# Side-chain changes in a minibinder designed against TsaE

The starting design was a 68-residue minibinder that laid two helices against its target, the tRNA threonylcarbamoyladenosine biosynthesis protein TsaE from Actinomycetes. All structures and binding outcomes here were predicted by computation, not measured.

Target sequence: MKLTIESAEQMEQFGSKLAALLKPGDLVLLAGPLGAGKTTLTRGIGRGLSAEGTIQSPTFVLARTHKIKNGKLVHVDAYRLSSAVELDDLDIDFENSIVIVEWARDFLAGYSENYLTLEIDRTKEDDSRIVNLIPTGERWQGVSFDSLN

Starting design: SIEELRRAIRELRRLKRVVLRAYDRFEEEVRRRGAGPGAEAVRDFFRAAYDTLDDAEYLTEEELEAAQ

Folding the sequences together gives this model.
Amino acid sequence: MKLTIESAEQMEQFGSKLAALLKPGDLVLLAGPLGAGKTTLTRGIGRGLSAEGTIQSPTFVLARTHKIKNGKLVHVDAYRLSSAVELDDLDIDFENSIVIVEWARDFLAGYSENYLTLEIDRTKEDDSRIVNLIPTGERWQGVSFDSLN
Amino acid sequence: SIEELRRAIRELRRLKRVVLRAYDRFEEEVRRRGAGPGAEAVRDFFRAAYDTLDDAEYLTEEELEAAQ
Repeated sequence: MKLTIESAEQMEQFGSKLAALLKPGDLVLLAGPLGAGKTTLTRGIGRGLSAEGTIQSPTFVLARTHKIKNGKLVHVDAYRLSSAVELDDLDIDFENSIVIVEWARDFLAGYSENYLTLEIDRTKEDDSRIVNLIPTGERWQGVSFDSLN
Repeated sequence: SIEELRRAIRELRRLKRVVLRAYDRFEEEVRRRGAGPGAEAVRDFFRAAYDTLDDAEYLTEEELEAAQ
């Protein structure tokens, strides 16, 4: 499923809509270049989940945890991770968490049986972004993404 | 004032675009000529600069929201 997002405000709104489809146990993988809007999207998700605290880029600390009504929102920077084992070493409570991973790379595609991948590309012509939403696994079967349009 | 916060946000957005443009030019040259031994450090500096400005813009937006 491909969407065009025309502004940072629309990216945040998209994240808030996506939050309504998420629940603890979900893994969301964000891929894209610097400035693609990965953190903006994560802030939108956090707003939609009423997450506590300020959602900032986790570049300097690998992971940040935020309380939500029914668990935690965990925001991870995978830029410096070289394997799935290093993600395991963060001791994330996956069962009770919605986990958002920025800078997701190919080695994370087999990390779980169920996940949602968002590939975000910048256009060279304007400030718009192309988001490719790719669900994987039984968790996403029968889930409608029509609300995101 | 609310207008001063809006002006600060616009300026932070402009600085983010400048950083991205410089980053894109760096990566273009690396792609053409190959990466030198310091290329990853330069990438780290670009990531740090962009993320700092992005956080600053976001926190300033929170201040604007609280003022309204």

On the binder's first helix, Leu20 and Tyr23 rested against target Leu34, and Asp24 paired with target Arg122. The second helix supplied most of the interface. Its residues 40 to 48 faced target Phe60, Asp77, Tyr79 and Arg80, while Tyr50 covered the target's Leu34–Gly35 loop. Further along, binder residues 51 to 59 met target Arg43 and the loop from Thr54 to Thr59.

## 1. A48I and D51N

With A48I and D51N, the binder likely ranked alongside the starting design, which was retained. Ile48 lay against target Phe60 as alanine had, and Asn51 preserved the hydrogen bonds to target Ser57 and Thr59, suggesting that these did not require a charge.

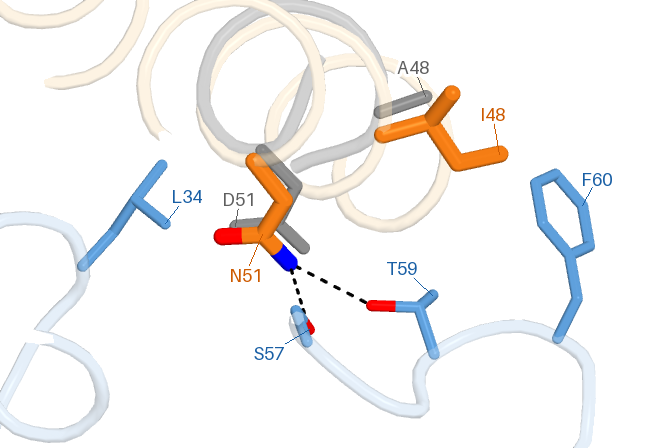
D51N and A48I are shown with old side chains in gray, new ones in orange, and target Leu34, Ser57, Thr59 and Phe60 in blue. Here and below, any dashes link polar atoms that lie close in one sampled model; some don't hold up in repeat predictions, and the text doesn't count them.

## 2. Y23H, R47K and E62L

The binding outlook for Y23H, R47K and E62L was likely positive, and all three were carried forward. Lys47 kept arginine's salt bridge to target Asp77 and its contact with Tyr79, but also reached target Leu34 and Trp103 and hydrogen-bonded to Thr59. Its charge no longer sat close to target Arg80, which may have eased repulsion. His23 stayed on target Leu34, and Leu62 remained peripheral. No mutation's share was isolated.

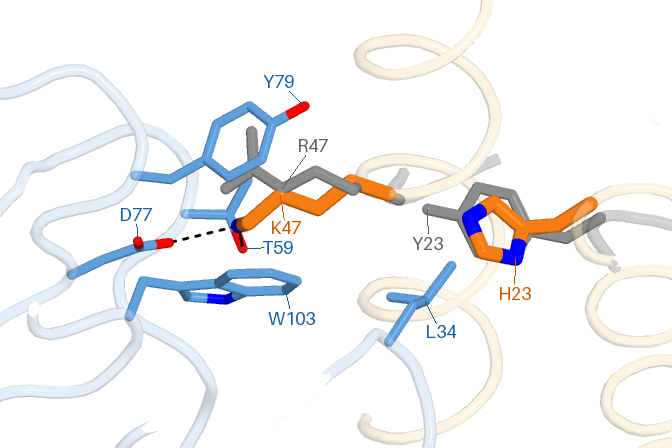
R47K and Y23H are shown with target Leu34, Thr59, Asp77, Tyr79 and Trp103.

## 3. D44G and F46G

The sequence containing D44G and F46G was predicted to bind about as tightly as the best design so far and was not kept. Gly44 gave up a hydrogen bond to target Tyr79 and a salt bridge to target Arg80, so these apparently contributed little. Binder position 46 only grazed target Leu34 in either form.

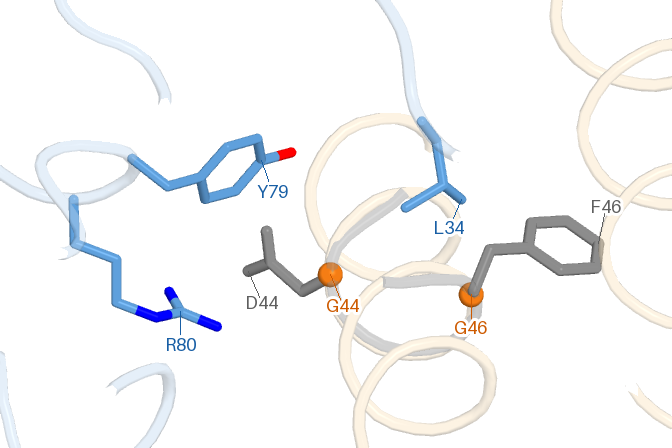
D44G and F46G appear with target Leu34, Tyr79 and Arg80.

## 4. D44F

With D44F, the binder likely ranked above the best design so far, and the mutation was adopted. In place of aspartate's polar contacts, the ring settled among target Thr59, Phe60, Tyr79 and Arg80. This partly aromatic patch probably rewarded burial of a nonpolar surface more than an ion pair competing with water.

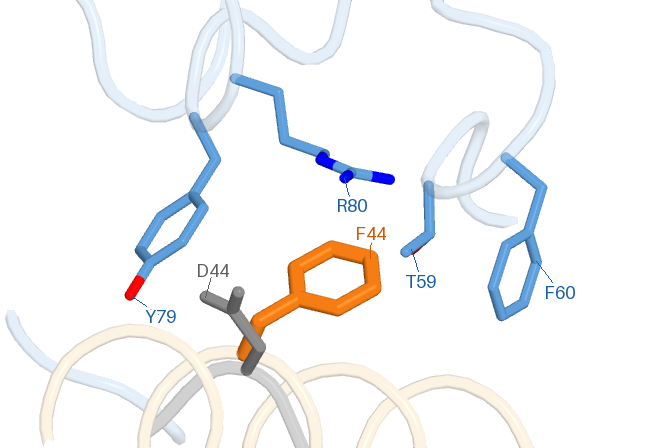
D44F is shown with target Thr59, Phe60, Tyr79 and Arg80.

## 5. A48V

A48V left predicted binding essentially unchanged and was set aside. Valine leaned on target Phe60 just as alanine did, and its extra bulk found no new partner.

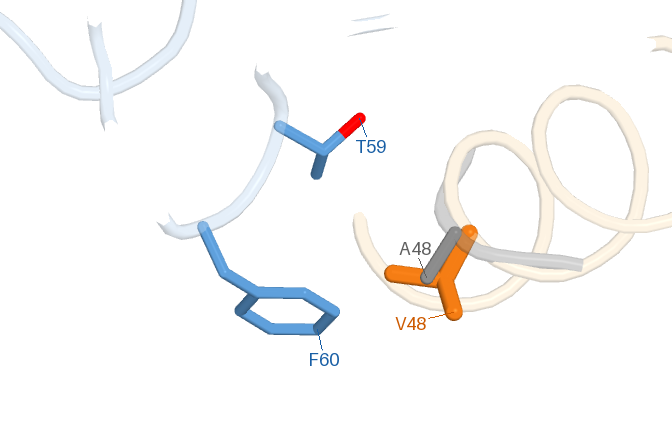
A48V appears beside target Thr59 and Phe60.

## 6. D55E

The sequence containing D55E was predicted to bind more loosely, so Asp55 stayed. Aspartate had formed both a salt bridge to target Arg43 and a hydrogen bond to the backbone of target Ser57. Glutamate lost both and hydrogen-bonded to target Gln56 instead. With the charge unchanged, the extra methylene probably carried the carboxylate past its partners.

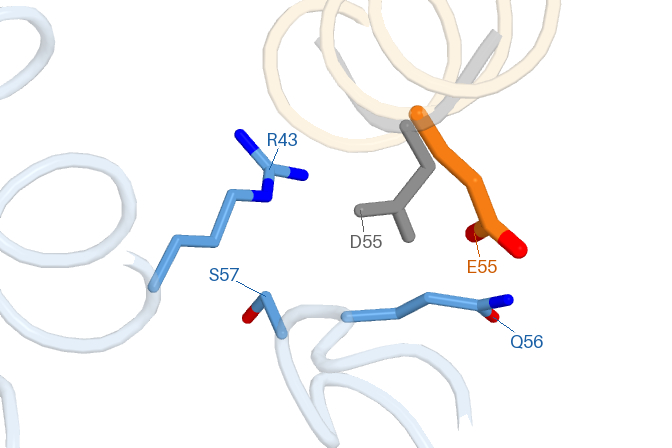
D55E is shown with target Arg43, Gln56 and Ser57.

## 7. F44Y and D54W

With F44Y and D54W, the binder likely ranked below the best design so far and was discarded. Tyr44 held target Tyr79 and Arg80 but left Thr59 and Phe60. Trp54 spread over target Thr39, Thr40 and Arg43 and hydrogen-bonded to Thr40, yet binder positions 54 and 55 both lost their salt bridges to Arg43. Either mutation could have been responsible.

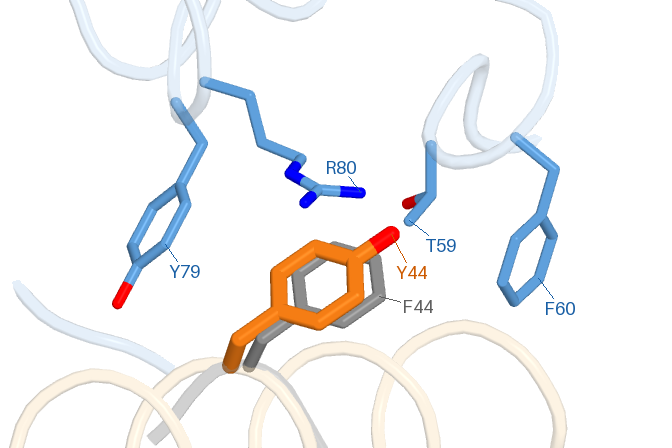
F44Y appears with target Thr59, Phe60, Tyr79 and Arg80.

## 8. A8R and L15Q

For A8R and L15Q, the predicted effect on binding was positive, and both were carried forward. Neither first-helix position touched the target consistently, before or after. Elsewhere, binder Leu20 regained contact with target Arg122, and binder Tyr58 with target Thr54, but the contacts did not clearly explain the gain.

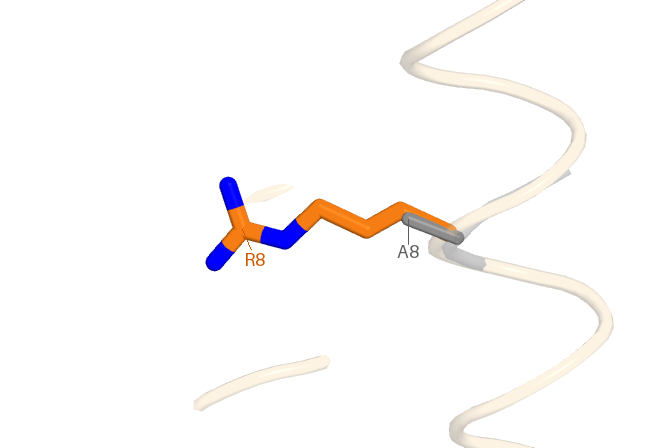
A8R is shown with no target residue near enough to draw.

## 9. A22E, E28A and E40P

The sequence containing A22E, E28A and E40P bound with similar predicted tightness and was not retained. Binder positions 22 and 28 lay outside the interface. Pro40 lost glutamate's hydrogen bond to target Tyr79, which therefore seemed dispensable.

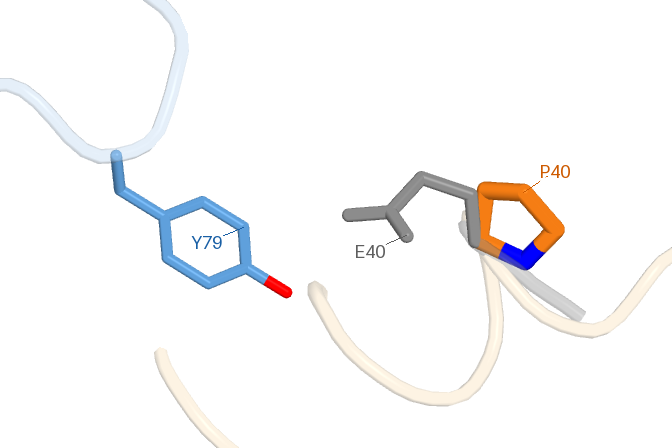
E40P appears with target Tyr79.

## 10. R8A, K47R and A48I

With R8A, K47R and A48I, the binder likely ranked far below the best design so far and was rejected. Arg47 kept all of lysine's partners, but binder Phe44 lost contact with target Tyr79, perhaps crowded by the broader guanidinium group. Ile48 still met target Phe60, and Ala8 stayed clear of the target. R8A and K47R each undid part of an earlier successful trial, so neither could be blamed alone.

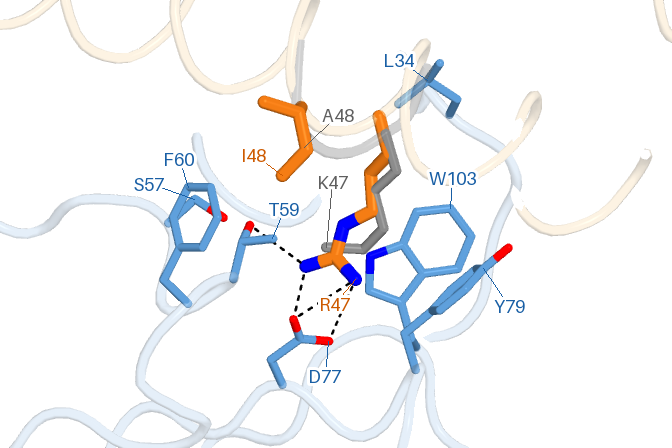
K47R and A48I are shown with target residues including Phe60, Asp77, Tyr79 and Trp103.

## 11. S1G, E40P and F45A

The binding outlook for S1G, E40P and F45A was likely neutral, and none was kept. The binder's first residue and position 45 had no lasting target contact in either form. Pro40 again removed the hydrogen bond to target Tyr79 without evident cost.

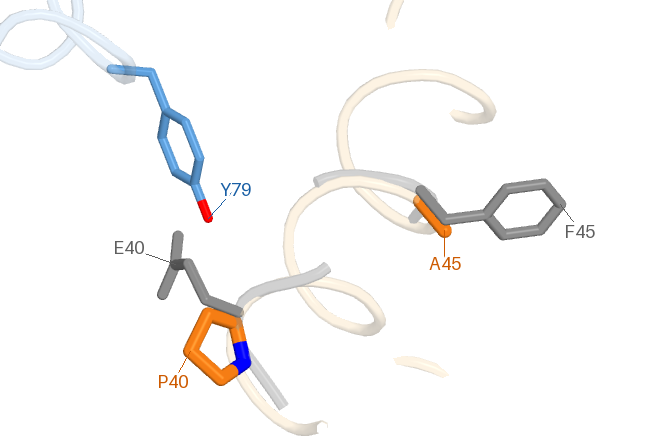
E40P and F45A appear with target Tyr79.

## 12. L20Y and Y50F

The sequence containing L20Y and Y50F was expected to bind more weakly and was dropped. Tyr20 kept target Leu34 and Arg122 but lost Gly35, while Phe50 preserved tyrosine's contacts. Binder Arg21 gained a salt bridge to target Asp126, but Lys47 lost its hydrogen bond to target Thr59, and Ala48 left target Phe60. The larger residue at 20 or the missing hydroxyl at 50 may have shifted the binder.

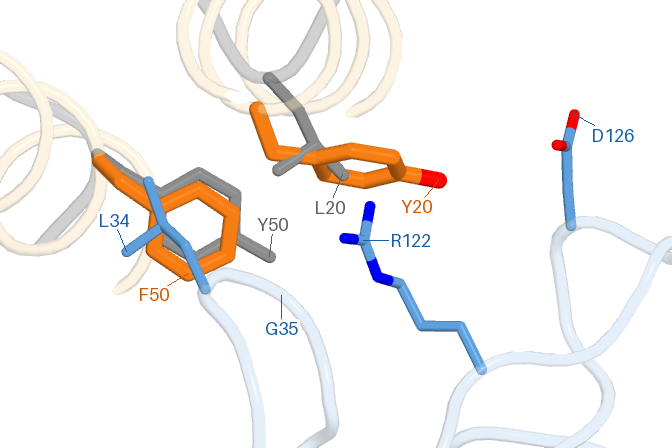
L20Y and Y50F are shown with target Leu34, Gly35, Arg122 and Asp126.

## 13. E40P and A48V

With E40P and A48V, the binder likely ranked level with the best design so far, which stood. Pro40 gave up the bond to target Tyr79 and Val48 stayed against target Phe60, matching their earlier behavior.

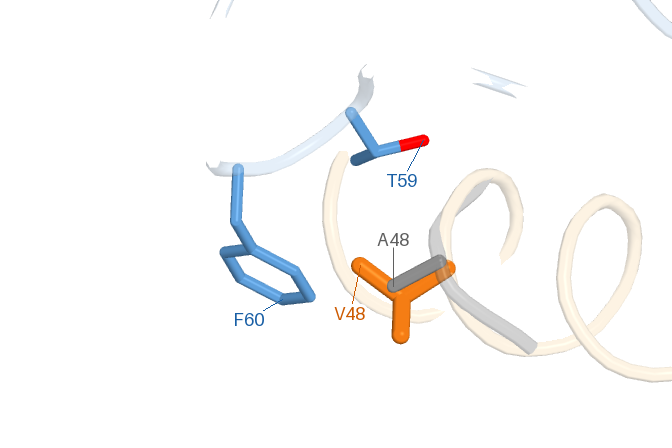
A48V is shown with target Thr59 and Phe60.

## 14. E57Q

The predicted effect of E57Q on binding was neutral, and it was not adopted. It removed a charge from the second helix, but neither side chain engaged the target steadily.

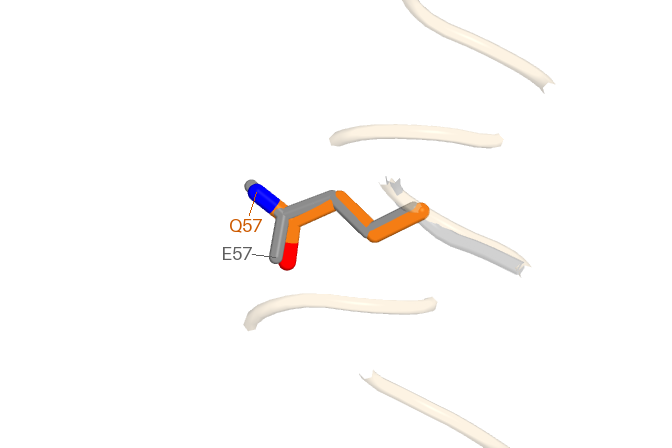
E57Q appears with no target residue close enough to draw.

## 15. V18A

The V18A sequence bound with about the same modelled tightness and was set aside. This first-helix position lacked a stable target partner, so shortening it cost no interface contact.

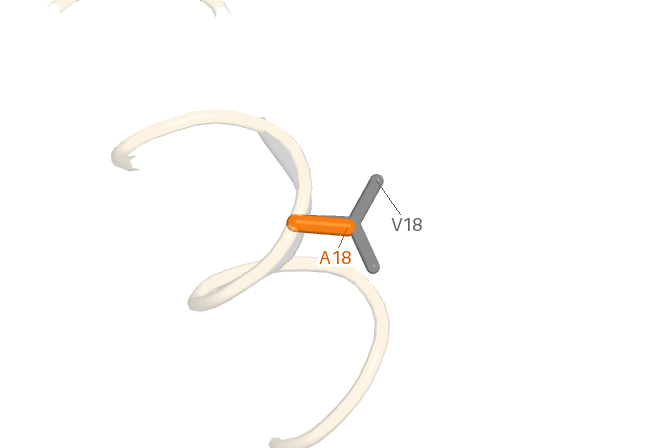
V18A is shown without target residues, none being nearby.

## 16. F44D and Y50L

With F44D and Y50L, the binder likely fell below the best design so far, and neither was kept. Asp44 traded aromatic packing for its former polar contacts with target Tyr79 and Arg80, reversing trial 4 and probably explaining some of the decline. Leu50 reached target Leu34 but not Gly35. Binder Glu40 also parted from target Tyr79, and Ala48 from target Phe60.

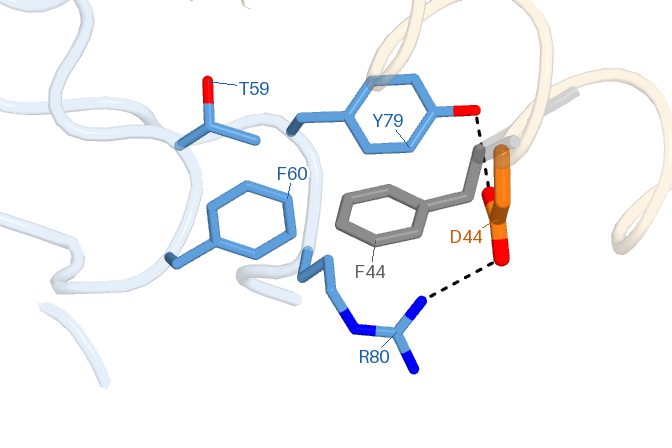
F44D appears with target Thr59, Phe60, Tyr79 and Arg80.

## 17. A48I and E65D

For A48I and E65D, the binding outlook was likely neutral, and the best design so far remained. Ile48 simply maintained the contact with target Phe60. Binder Glu65 had only brushed target Arg47, so little was lost when aspartate fell short of it.

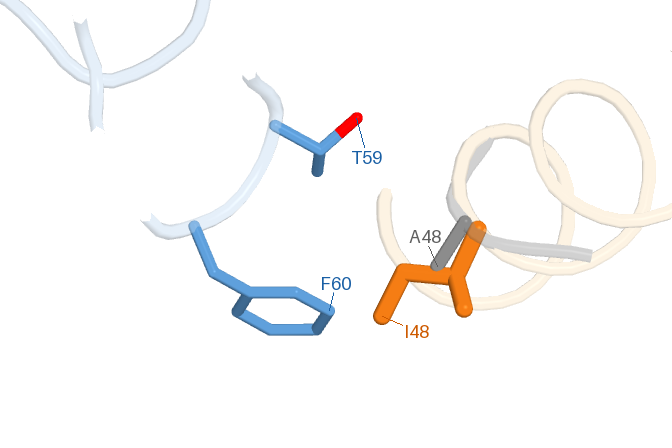
A48I is shown beside target Thr59 and Phe60.

## 18. Y50Q and D54N

The sequence containing Y50Q and D54N was predicted to bind far more loosely and was rejected. Gln50 touched target Leu34 but not Gly35, and neutral Asn54 lost the salt bridge to target Arg43. Binder Lys47 also lost its bond to target Thr59, and Ala48 its contact with target Phe60. Removing a flat ring and a charge together plausibly loosened the second helix's fit.

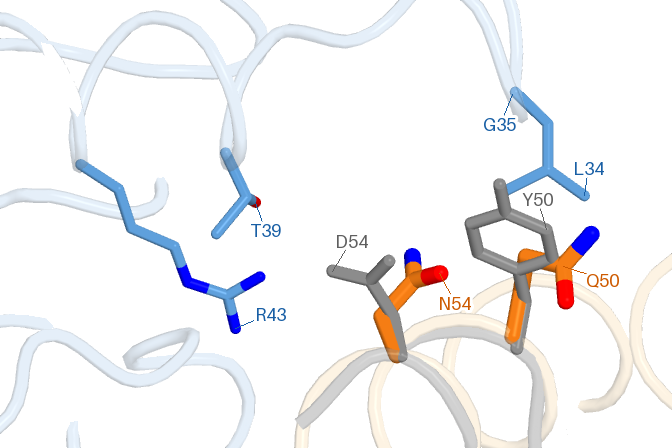
Y50Q and D54N appear with target Leu34, Gly35, Thr39 and Arg43.

## 19. E40K, D55P and Y58A

With E40K, D55P and Y58A, the binder likely ranked below the best design so far and was not kept. Pro55 still touched target Gln56 but lost the polar links to Arg43 and Ser57, and proline may also have strained the helix. Ala58 retained target Arg43 but not Thr54, and Lys40 made no bond to target Tyr79. Trial 6 made binder position 55 a plausible, though unproven, cause.

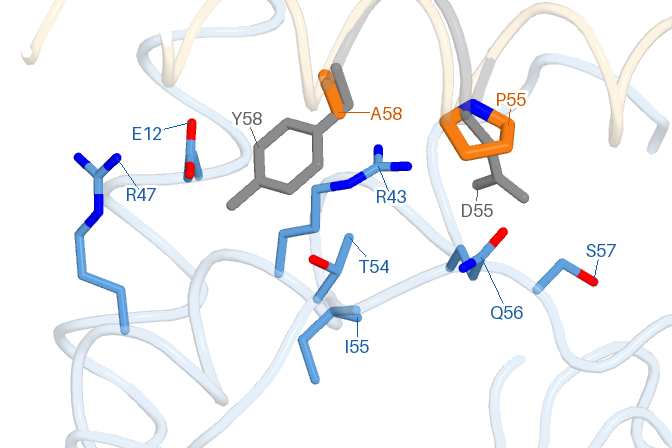
D55P and Y58A are shown with target residues including Arg43, Thr54, Gln56 and Ser57.

## Final design and target preferences

The best design overall came from trial 8 and carried A8R, L15Q, Y23H, D44F, R47K and E62L. It was predicted to bind far better than the start, with a confidently modelled interface.

Final design: SIEELRRRIRELRRQKRVVLRAHDRFEEEVRRRGAGPGAEAVRFFFKAAYDTLDDAEYLTELELEAAQ

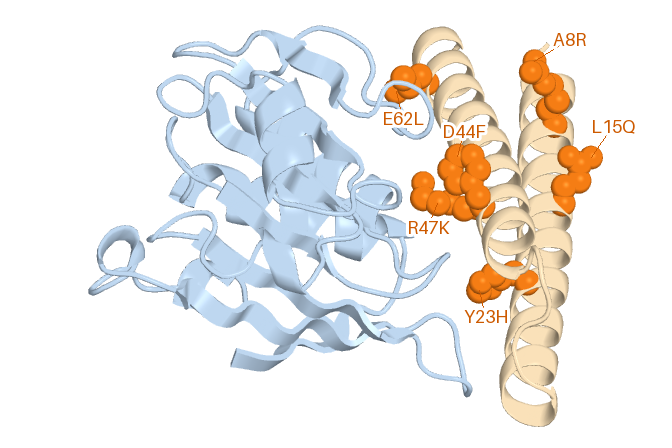
The final complex shows the target in pale blue and the binder in pale orange, with side chains that differ from the start as orange spheres.

The predictions favored phenylalanine at binder position 44, against target Phe60 and Tyr79, the only gain traced to a single mutation. They also favored aspartate at 55, where it reached both target Arg43 and the Ser57 backbone. Combined mutations pointed less firmly to lysine at 47 beside target Asp77, aspartate at 54 facing target Arg43, and leucine at 20 with tyrosine at 50 over the target's Leu34–Gly35 loop.

Binder position 48 accepted alanine or valine equally, and the Glu40 hydrogen bond appeared optional. The predictions argued against lengthening Asp55, removing the charges facing target Arg43, restoring arginine at binder position 47, or replacing the binder's Phe44 or Tyr50.